Mutating an antibody Fv against a bacterial PIG-L family deacetylase

The target is a bacterial PIG-L family deacetylase, or possibly one domain of it: MKILCVIAHPDDETLGCGGTMVRLVAEGHPVRVLLALRRSDPRGVEYWGTILQDFHRAAEVIGFEPVVSQPMVEERVADAGVRELHDVVLPHVEWADTVLTHWPGDVHQVHRTVARSVEIATRPFRRRRNVYSFEVPTSTDQAFGPAFVPHMYVVLEEEQAEVKVEAMGCYSTESAPGRTPEDLRRRMQVRGAEIGVRYAETFAVQRQFM

The starting Fv, numbered sequentially along each chain: VH: QVQLQQSGPGLVKPSGTLSLTCAVSGASIDLNNIWSWVRQSPGRGLEWIGGIVDPRSPNYSPSLKSRVTMSVDQPKNQFSLHLTSVTAADTAVYYCARDEFKGDYWGQGTLVTVSS VL: DIQLTQSPSSLSVSVGDRVTITCRASQAIYYLLAWYQQKPGKAPKLLLYAANKLQSGVPSRFSGSGSGTDFTLTISSLQPEDFATYYCQHLGALQFFGGGTKVEIK

Backbone model:
């Protein structure tokens, strides 16, 4: 099964579905993470080389294929509309059987634009694909609404949960409250407790076909 | 098959500039890999010089940062190393590499001697 | 700056021996560590990446363990082709090598 994860920013893939990707890779599924956005502000450009290298290192830890699109879309353009992002995302959606992306009700404008681009690219008139939204700590959970509601639980072994936490360590940016190693474990444990297991990651089902 | 072919002079005068080029075949230099320079002094260990993912923002070893520049020539599919103000301590075998976990590719190595 | 301290700096061993080489980082580097083998006159060869993942084509007698600051390369039963120098490398945004461990015939 070919899995595509579409993210707005480096680290979203690990925060949202890092443990799930570890499990899927271990089960022999090709997992691709698409990064199509870049920042054009002066501070963003200076920082970009480091963050992009961190993305490639997280890929090494988790085992996903990192894909930086050609061309990239400027984040300011994505703030204004979805068209350019859709055009970059579509070829990768055509490769995939299952697509993971942001919650469309996320507080962050660009996360919503990424989710919208996937929604359009996965319209079933092309090909039916399963589409799931992940949650990003301290972003998805800070929206007024509609709230993320888990529909699908991916059960994680302790090792898989720990690899997610370790992969977040690849990102050289400081951990903020809500994203520390202890916070990430706690969030996976809360989701696990909802279904009587130690660790889980959760998804909202946007499309699922049988 | 990915191949890295190095070129550049093997002898540089003190205070001069060391310049090496790595030509890549079998893959494109793009934002999907880390492209690196590494050196090894005779009888010493390996030293990372720098790496590029985004040519706009290369990453350099802190000890060499003031003297090193790396660049990409996208049309020629080549990346280059320039090290200024060289001394005898810069005498080493220089390697280019694609620094990636799924396919470790190295150039053939170039001995660069800094001597009068 | 991250410093990697390899130990021992050299080993005299026999074919069939279990060999253990350690690499200690001055601060946490999680799984961002690779192990290389180098023979004289050749470029280094990647053995393990992400601390414990075996590169394609590398024999299963090589294994890695550790995370954070303390890492180990193990050769379970040394073969004649395993006499070489071994390096650990940190693979973050800035990259650092250990000083190397020479494994030579007793």
């Amino acid at each position: 099964m070919k899995i595509l994860c579409v993210i707005a920013h480096p680290d979203d893939e690990t925060l949202g579905c890092g443990g799930t990707m570890v499990r899927l890779v271990a089960e022999g599924h090709p997992v691709r993470v698409l990064l199509a956005l870049r920042r054009s502000d002066p501070r963003g450009v200076e920082y970009w080389g480091t963050i992009l290298q961190d993305f490639h290192r997280a890929a090494e830890v988790i085992g996903f294929e990192p894909v930086v699109s050609q061309p990239m879309v400027e984040e300011r353009v994505a703030d204004a509309g979805v068209r350019e992002l859709h055009d970059v995302v579509l070829p990768h959606v055509e490769w995939a059987d299952t697509v993971l992306t942001h919650w469309p009700g996320d507080v962050h404008q660009v996360h919503r634009t990424v989710a919208r681009s996937v929604e359009i690219a996965t319209r079933p008139f092309r090909r039916r694909r399963n589409v799931y939204s992940f949650e990003v700590p301290t972003s998805t959970d800070q929206a007024f609404g509609p709230a993320f509601v888990p529909h699908m639980y991916v059960v994680l072994e302790e090792e898989q949960a720990e690899v997610k936490v370790e992969a977040m360590g690849c990102y050289s940016t400081e951990s903020a409250p809500g994203r520390t190693p202890e916070d990430l474990r706690r969030r996976m444990q809360v989701r696990g407790a909802e279904i009587g297991v130690r660790y889980a990651e959760t998804f909202a089902v946007q499309r699922q076909f049988m | 098959q990915v191949q890295l072919q190095q070129s550049g002079p093997g002898l540089v005068k003190p205070s001069g500039t060391l310049s090496l080029t790595c030509a890549v075949s079998g893959a494109s230099i793009d934002l999907n890999n880390i492209w690196s320079w590494v050196r090894q002094s005779p009888g010493r260990g390996l030293e990372w010089i720098g790496g590029i993912v985004d040519p706009r923002s290369p990453n350099y070893s802190p000890s060499l940062k003031s003297r090193v520049t790396m660049s990409v020539d996208q049309p020629k599919n080549q990346f280059s190393l320039h090290l200024t103000s060289v001394t005898a301590a810069d005498t080493a075998v220089y390697y280019c590499a694609r620094d990636e976990f799924k396919g470790d590719y190295w150039g053939q190595g170039t001995l660069v001697t800094v001597s009068s | 700056d991250i410093q990697l301290t390899q130990s021992p700096s050299s080993l005299s061993v026999s074919v069939g021996d279990r060999v253990t080489i350690t690499c200690r980082a001055s601060q946490a580097i999680y799984y961002l560590l690779a192990w290389y083998q180098q023979k004289p006159g050749k470029a280094p060869k990647l053995l393990l990446y992400a601390a414990n993942k075996l590169q394609s084509g590398v024999p299963s007698r090589f294994s890695g363990s550790g995370s954070g600051t303390d890492f180990t390369l193990t050769i379970s039963s040394l073969q004649p082709e395993d006499f070489a120098t071994y390096y650990c490398q940190h693979l973050g945004a800035l990259q650092f090598f250990g000083g190397g461990t020479k494994v030579e015939i007793k």

All structures and changes in binding here were predicted, not measured.

The first mutant was heavy I34M, in CDR-H1, where Ile34 had packed against the target's Gln53. Predicted binding went down sharply. The mutant could not be placed on the target with confidence, so there were no new contacts to read. A compact, branched side chain may have suited this spot better than long, flexible methionine. The starting Fv remained the reference.

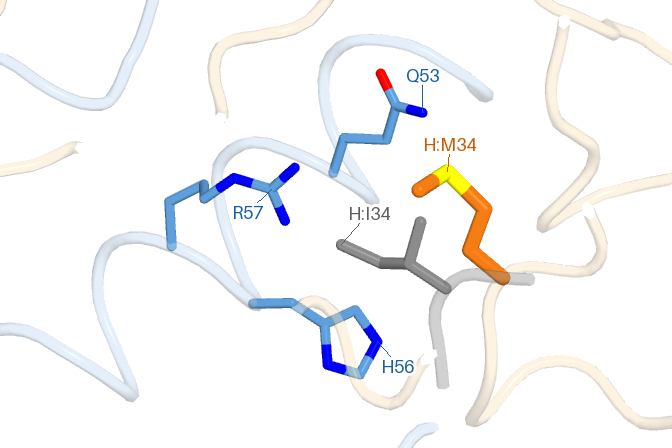
Heavy I34M with the target's Gln53, His56 and Arg57, showing the old side chain in gray, the new one in orange and target residues in blue. In every panel, a dashed line is a polar contact in that particular model; the text counts only contacts that most of the models share.

Light Y31R changed a CDR-L1 tyrosine that had rested on the target's Val61 and Glu166. Here the mutation raised predicted binding by a large margin. Arginine kept that packing and added a salt bridge to Glu166, although heavy Arg56 lost touch with the target's Val45. The likely benefit was a positive partner for the carboxylate, on a side chain long enough to pack as well. This became the reference.

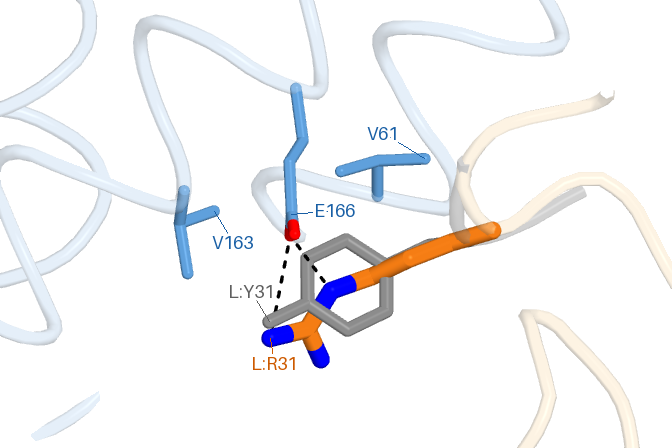
Light Y31R with the target's Val61, Val163 and Glu166.

Next door, light L32F replaced a leucine lying against the target's Arg57 and Cys170. Computed binding deteriorated badly. Phenylalanine kept those neighbors and reached Val61, but the heavy chain's contacts shifted. Heavy Arg56 and Ser57 gained hydrogen bonds to the target backbone, while heavy Leu31 and Asn59 lost theirs to His56 and Gln53. The bulkier ring probably nudged the whole Fv out of register, and Leu32 stayed.

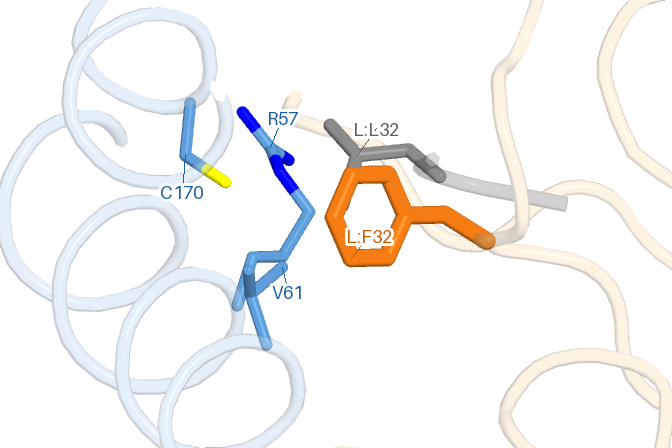
Light L32F with the target's Arg57, Val61 and Cys170.

In CDR-H2, heavy N59Y replaced an asparagine that had hydrogen-bonded to the target's Gln53 and the backbone of Gly49. For this variant, the model pointed to much weaker binding. Tyrosine packed on both residues and still bonded to Gln53, but the backbone bond was gone. A small amide seemed to fit this helix surface better than a ring, so the reference was unchanged.

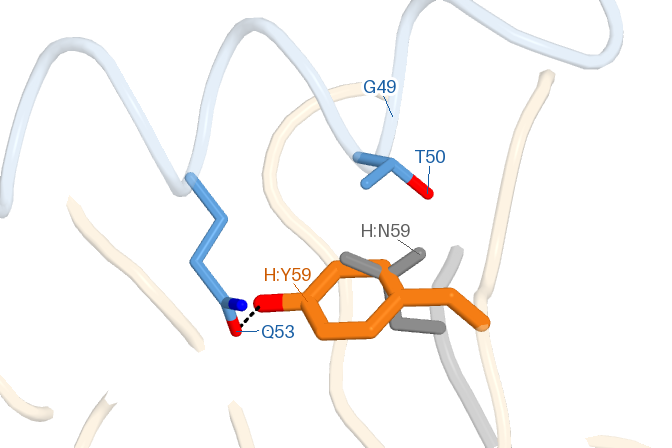
Heavy N59Y with the target's Gly49, Thr50 and Gln53.

Light L91I altered a CDR-L3 leucine that had packed on the target's Arg57 and hydrogen-bonded to it through the main chain. Predicted binding stayed put. Isoleucine made the same contacts, as seemed reasonable for an isomer that offered the same backbone and no new chemistry. It was not carried forward.

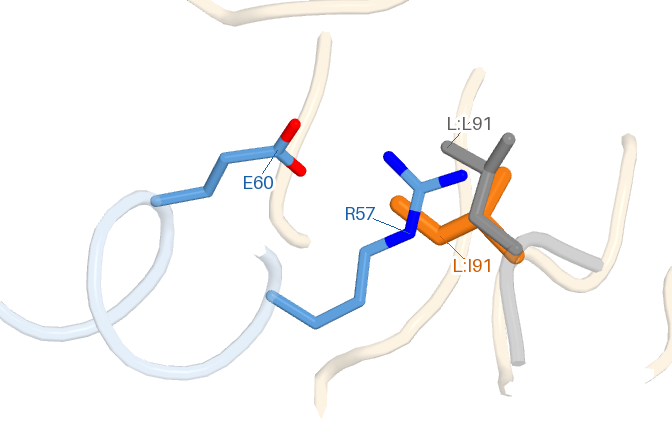
Light L91I with the target's Arg57 and Glu60.

Heavy L31N was at a CDR-H1 leucine that had touched the target's Val68 and Met72, with its backbone hydrogen-bonded to His56. The swap kept computed binding about steady. Asparagine retained the His56 bond and the Val68 contact but lost Met72, while heavy Phe101 picked up the target's Ala59. The backbone apparently mattered more here than a hydrophobic side chain. The reference kept its leucine.

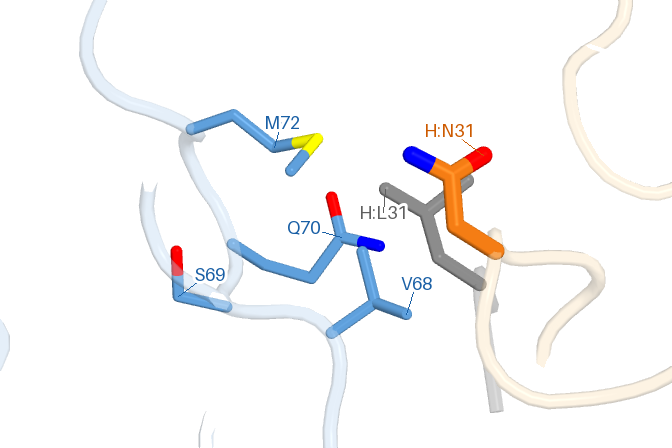
Heavy L31N with the target's Val68, Ser69, Gln70 and Met72.

Heavy N32Y replaced the neighboring asparagine, which had hydrogen-bonded to the backbone of Val68 in a target strand. Predicted binding deteriorated steeply. Tyrosine packed on Val68 and made a main-chain bond to His56, and heavy Phe101 gained Pro66, but the bond to the strand disappeared. As at heavy 59, extra packing seemed a poor trade for an amide bonded to the target's backbone. The mutation was dropped.

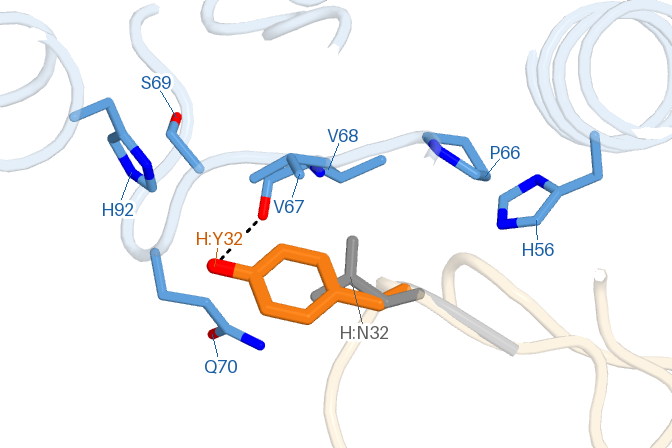
Heavy N32Y with nearby target residues including His56, Pro66 and Val68.

Light A50E changed a CDR-L2 alanine that had only grazed the target's Glu60. This variant was expected to bind far more weakly, and no reliable complex emerged. A larger, negative side chain beside Glu60 could have brought both crowding and repulsion, though there was no trustworthy structure to check that against. Alanine stayed.

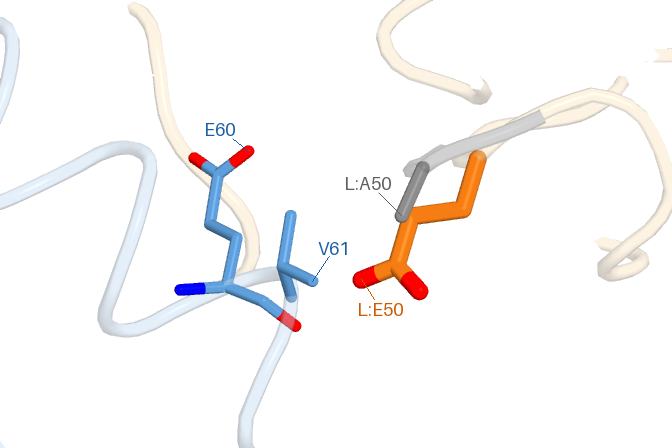
Light A50E with the target's Glu60 and Val61.

Heavy D54G removed a CDR-H2 side chain that had formed a salt bridge with the target's Arg38 and had both packed on and hydrogen-bonded to Trp48. Modelled binding went down a long way. Glycine made no lasting contact, heavy Arg56 came off Arg38, and light Gly92 lost its backbone bond to Gln53. The aspartate had probably anchored this loop, and glycine's flexibility may have added to the cost. Asp54 was retained.

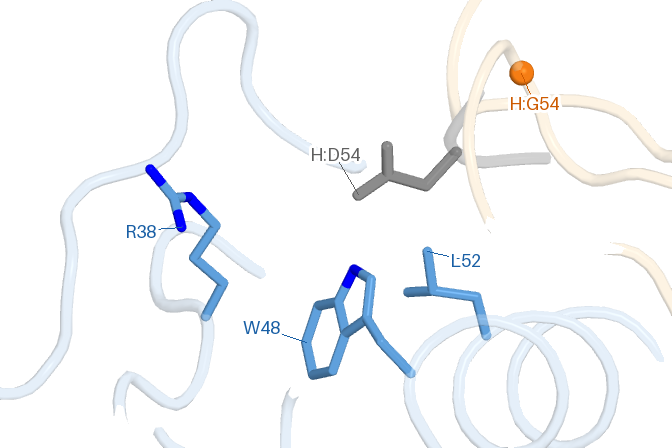
Heavy D54G with the target's Arg38, Trp48 and Leu52.

Light R31H revisited the arginine that packed on the target's Val61 and Glu166 and paired with the latter's charge. Here histidine lowered predicted binding severely, leaving no dependable bound structure. It is shorter than arginine and mostly neutral at physiological pH, so, like the original tyrosine, it presumably could not supply the salt bridge. Arg31 stayed in the reference.

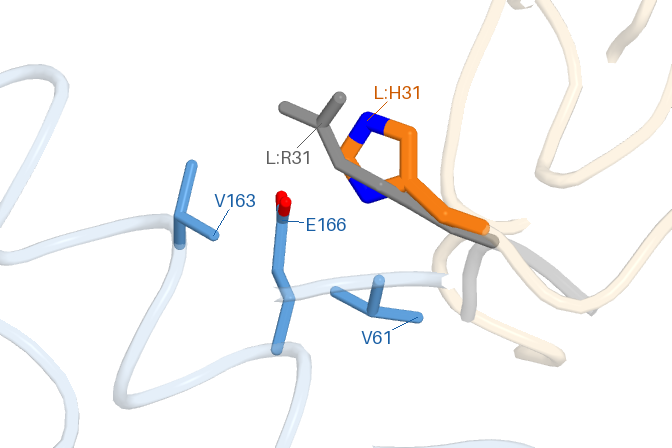
Light R31H with the target's Val61, Val163 and Glu166.

Heavy N33L replaced a CDR-H1 asparagine that had only brushed the target's His56. Computed binding deteriorated greatly, and the model could not settle on a complex. Such a faint contact did not explain the loss. Perhaps the loop needed a small or polar residue here to hold its shape. Leucine was not kept.

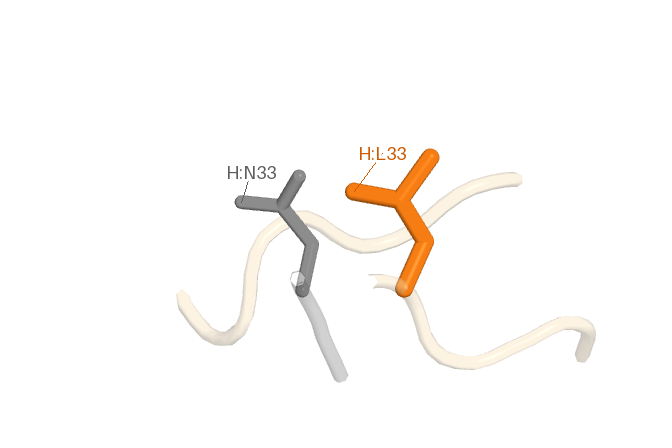
Heavy N33L, with no target residue close enough to be drawn.

Light L91R returned to the leucine that lay on the target's Arg57 and bonded to it through the backbone. For this variant, predicted binding clearly improved. Arginine preserved both interactions and added a salt bridge to the target's Glu60, which neither leucine nor isoleucine could make. That pairing apparently outweighed having a positive charge close to Arg57. This mutant, which also carried light Y31R, became the reference.

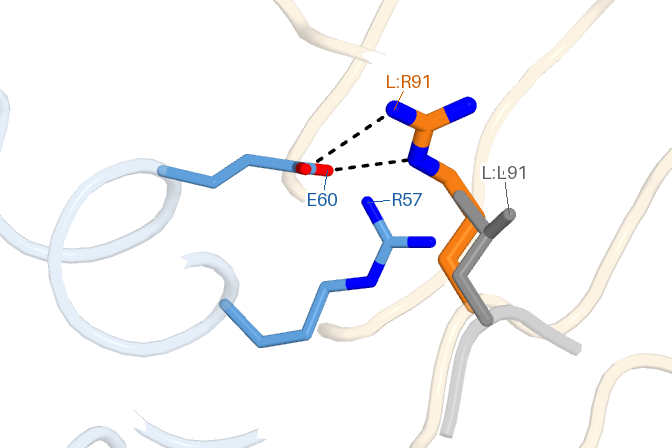
Light L91R with the target's Arg57 and Glu60.

Heavy N33S put serine in place of the asparagine at the fringe of the target's His56. Predicted binding stayed about where it was. Serine hardly touched His56 either, and elsewhere light Leu32 gained packing on Arg57. Set beside the leucine result, this suggested that the position tolerated small polar residues while offering the target little directly. The reference kept Asn33.

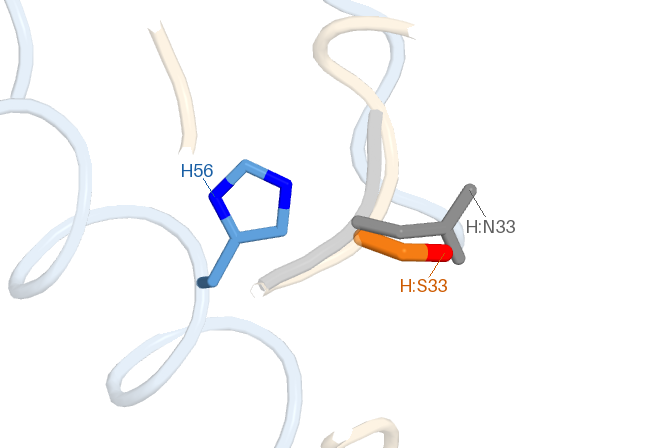
Heavy N33S with the target's His56.

Heavy D99S replaced a CDR-H3 aspartate that had formed a salt bridge with the target's Arg57. Here the mutation plainly raised predicted binding. Serine made only marginal contact with Arg57, so the contacts did not account for the gain. Possibly the salt bridge had never repaid the cost of stripping water from the carboxylate. The serine was carried forward.

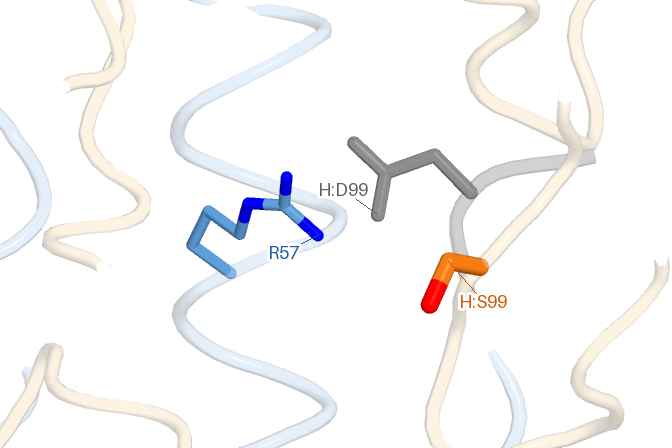
Heavy D99S with the target's Arg57.

The best design overall combined light Y31R/L91R with heavy D99S. It had a confidently modelled interface and was predicted to bind far better than the starting Fv: VH: QVQLQQSGPGLVKPSGTLSLTCAVSGASIDLNNIWSWVRQSPGRGLEWIGGIVDPRSPNYSPSLKSRVTMSVDQPKNQFSLHLTSVTAADTAVYYCARSEFKGDYWGQGTLVTVSS VL: DIQLTQSPSSLSVSVGDRVTITCRASQAIYRLLAWYQQKPGKAPKLLLYAANKLQSGVPSRFSGSGSGTDFTLTISSLQPEDFATYYCQHRGALQFFGGGTKVEIK

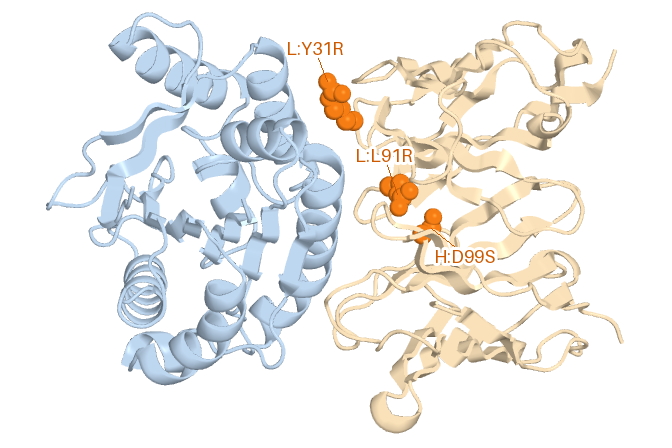
The whole final complex, with the target in pale blue, the binder in pale orange and the side chains that differ from the start as orange spheres.

On the light chain, the predictions favored long, positive side chains facing the target's helical glutamates: Arg31 for Glu166 and Arg91 for Glu60. Beside them they favored modest nonpolar residues, with Leu32 on the target's Cys170 and Ala50 near Glu60 and Val61.

On the heavy chain, they favored short side chains that could hydrogen-bond: Asn32 to the target's Val68 backbone, Asp54 to Trp48 and Asn59 to Gln53. Branched Ile34 suited the helix face formed by Gln53, His56 and Arg57. Heavy 31 accepted leucine or asparagine and heavy 33 asparagine or serine, while heavy 99 did better with serine than with aspartate, despite giving up a salt bridge.

The predictions argued against aromatic rings at light 32, heavy 32 and heavy 59, even though they added packing. They also disfavored glutamate at light 50, histidine at light 31, leucine at heavy 33, methionine at heavy 34 and glycine at heavy 54.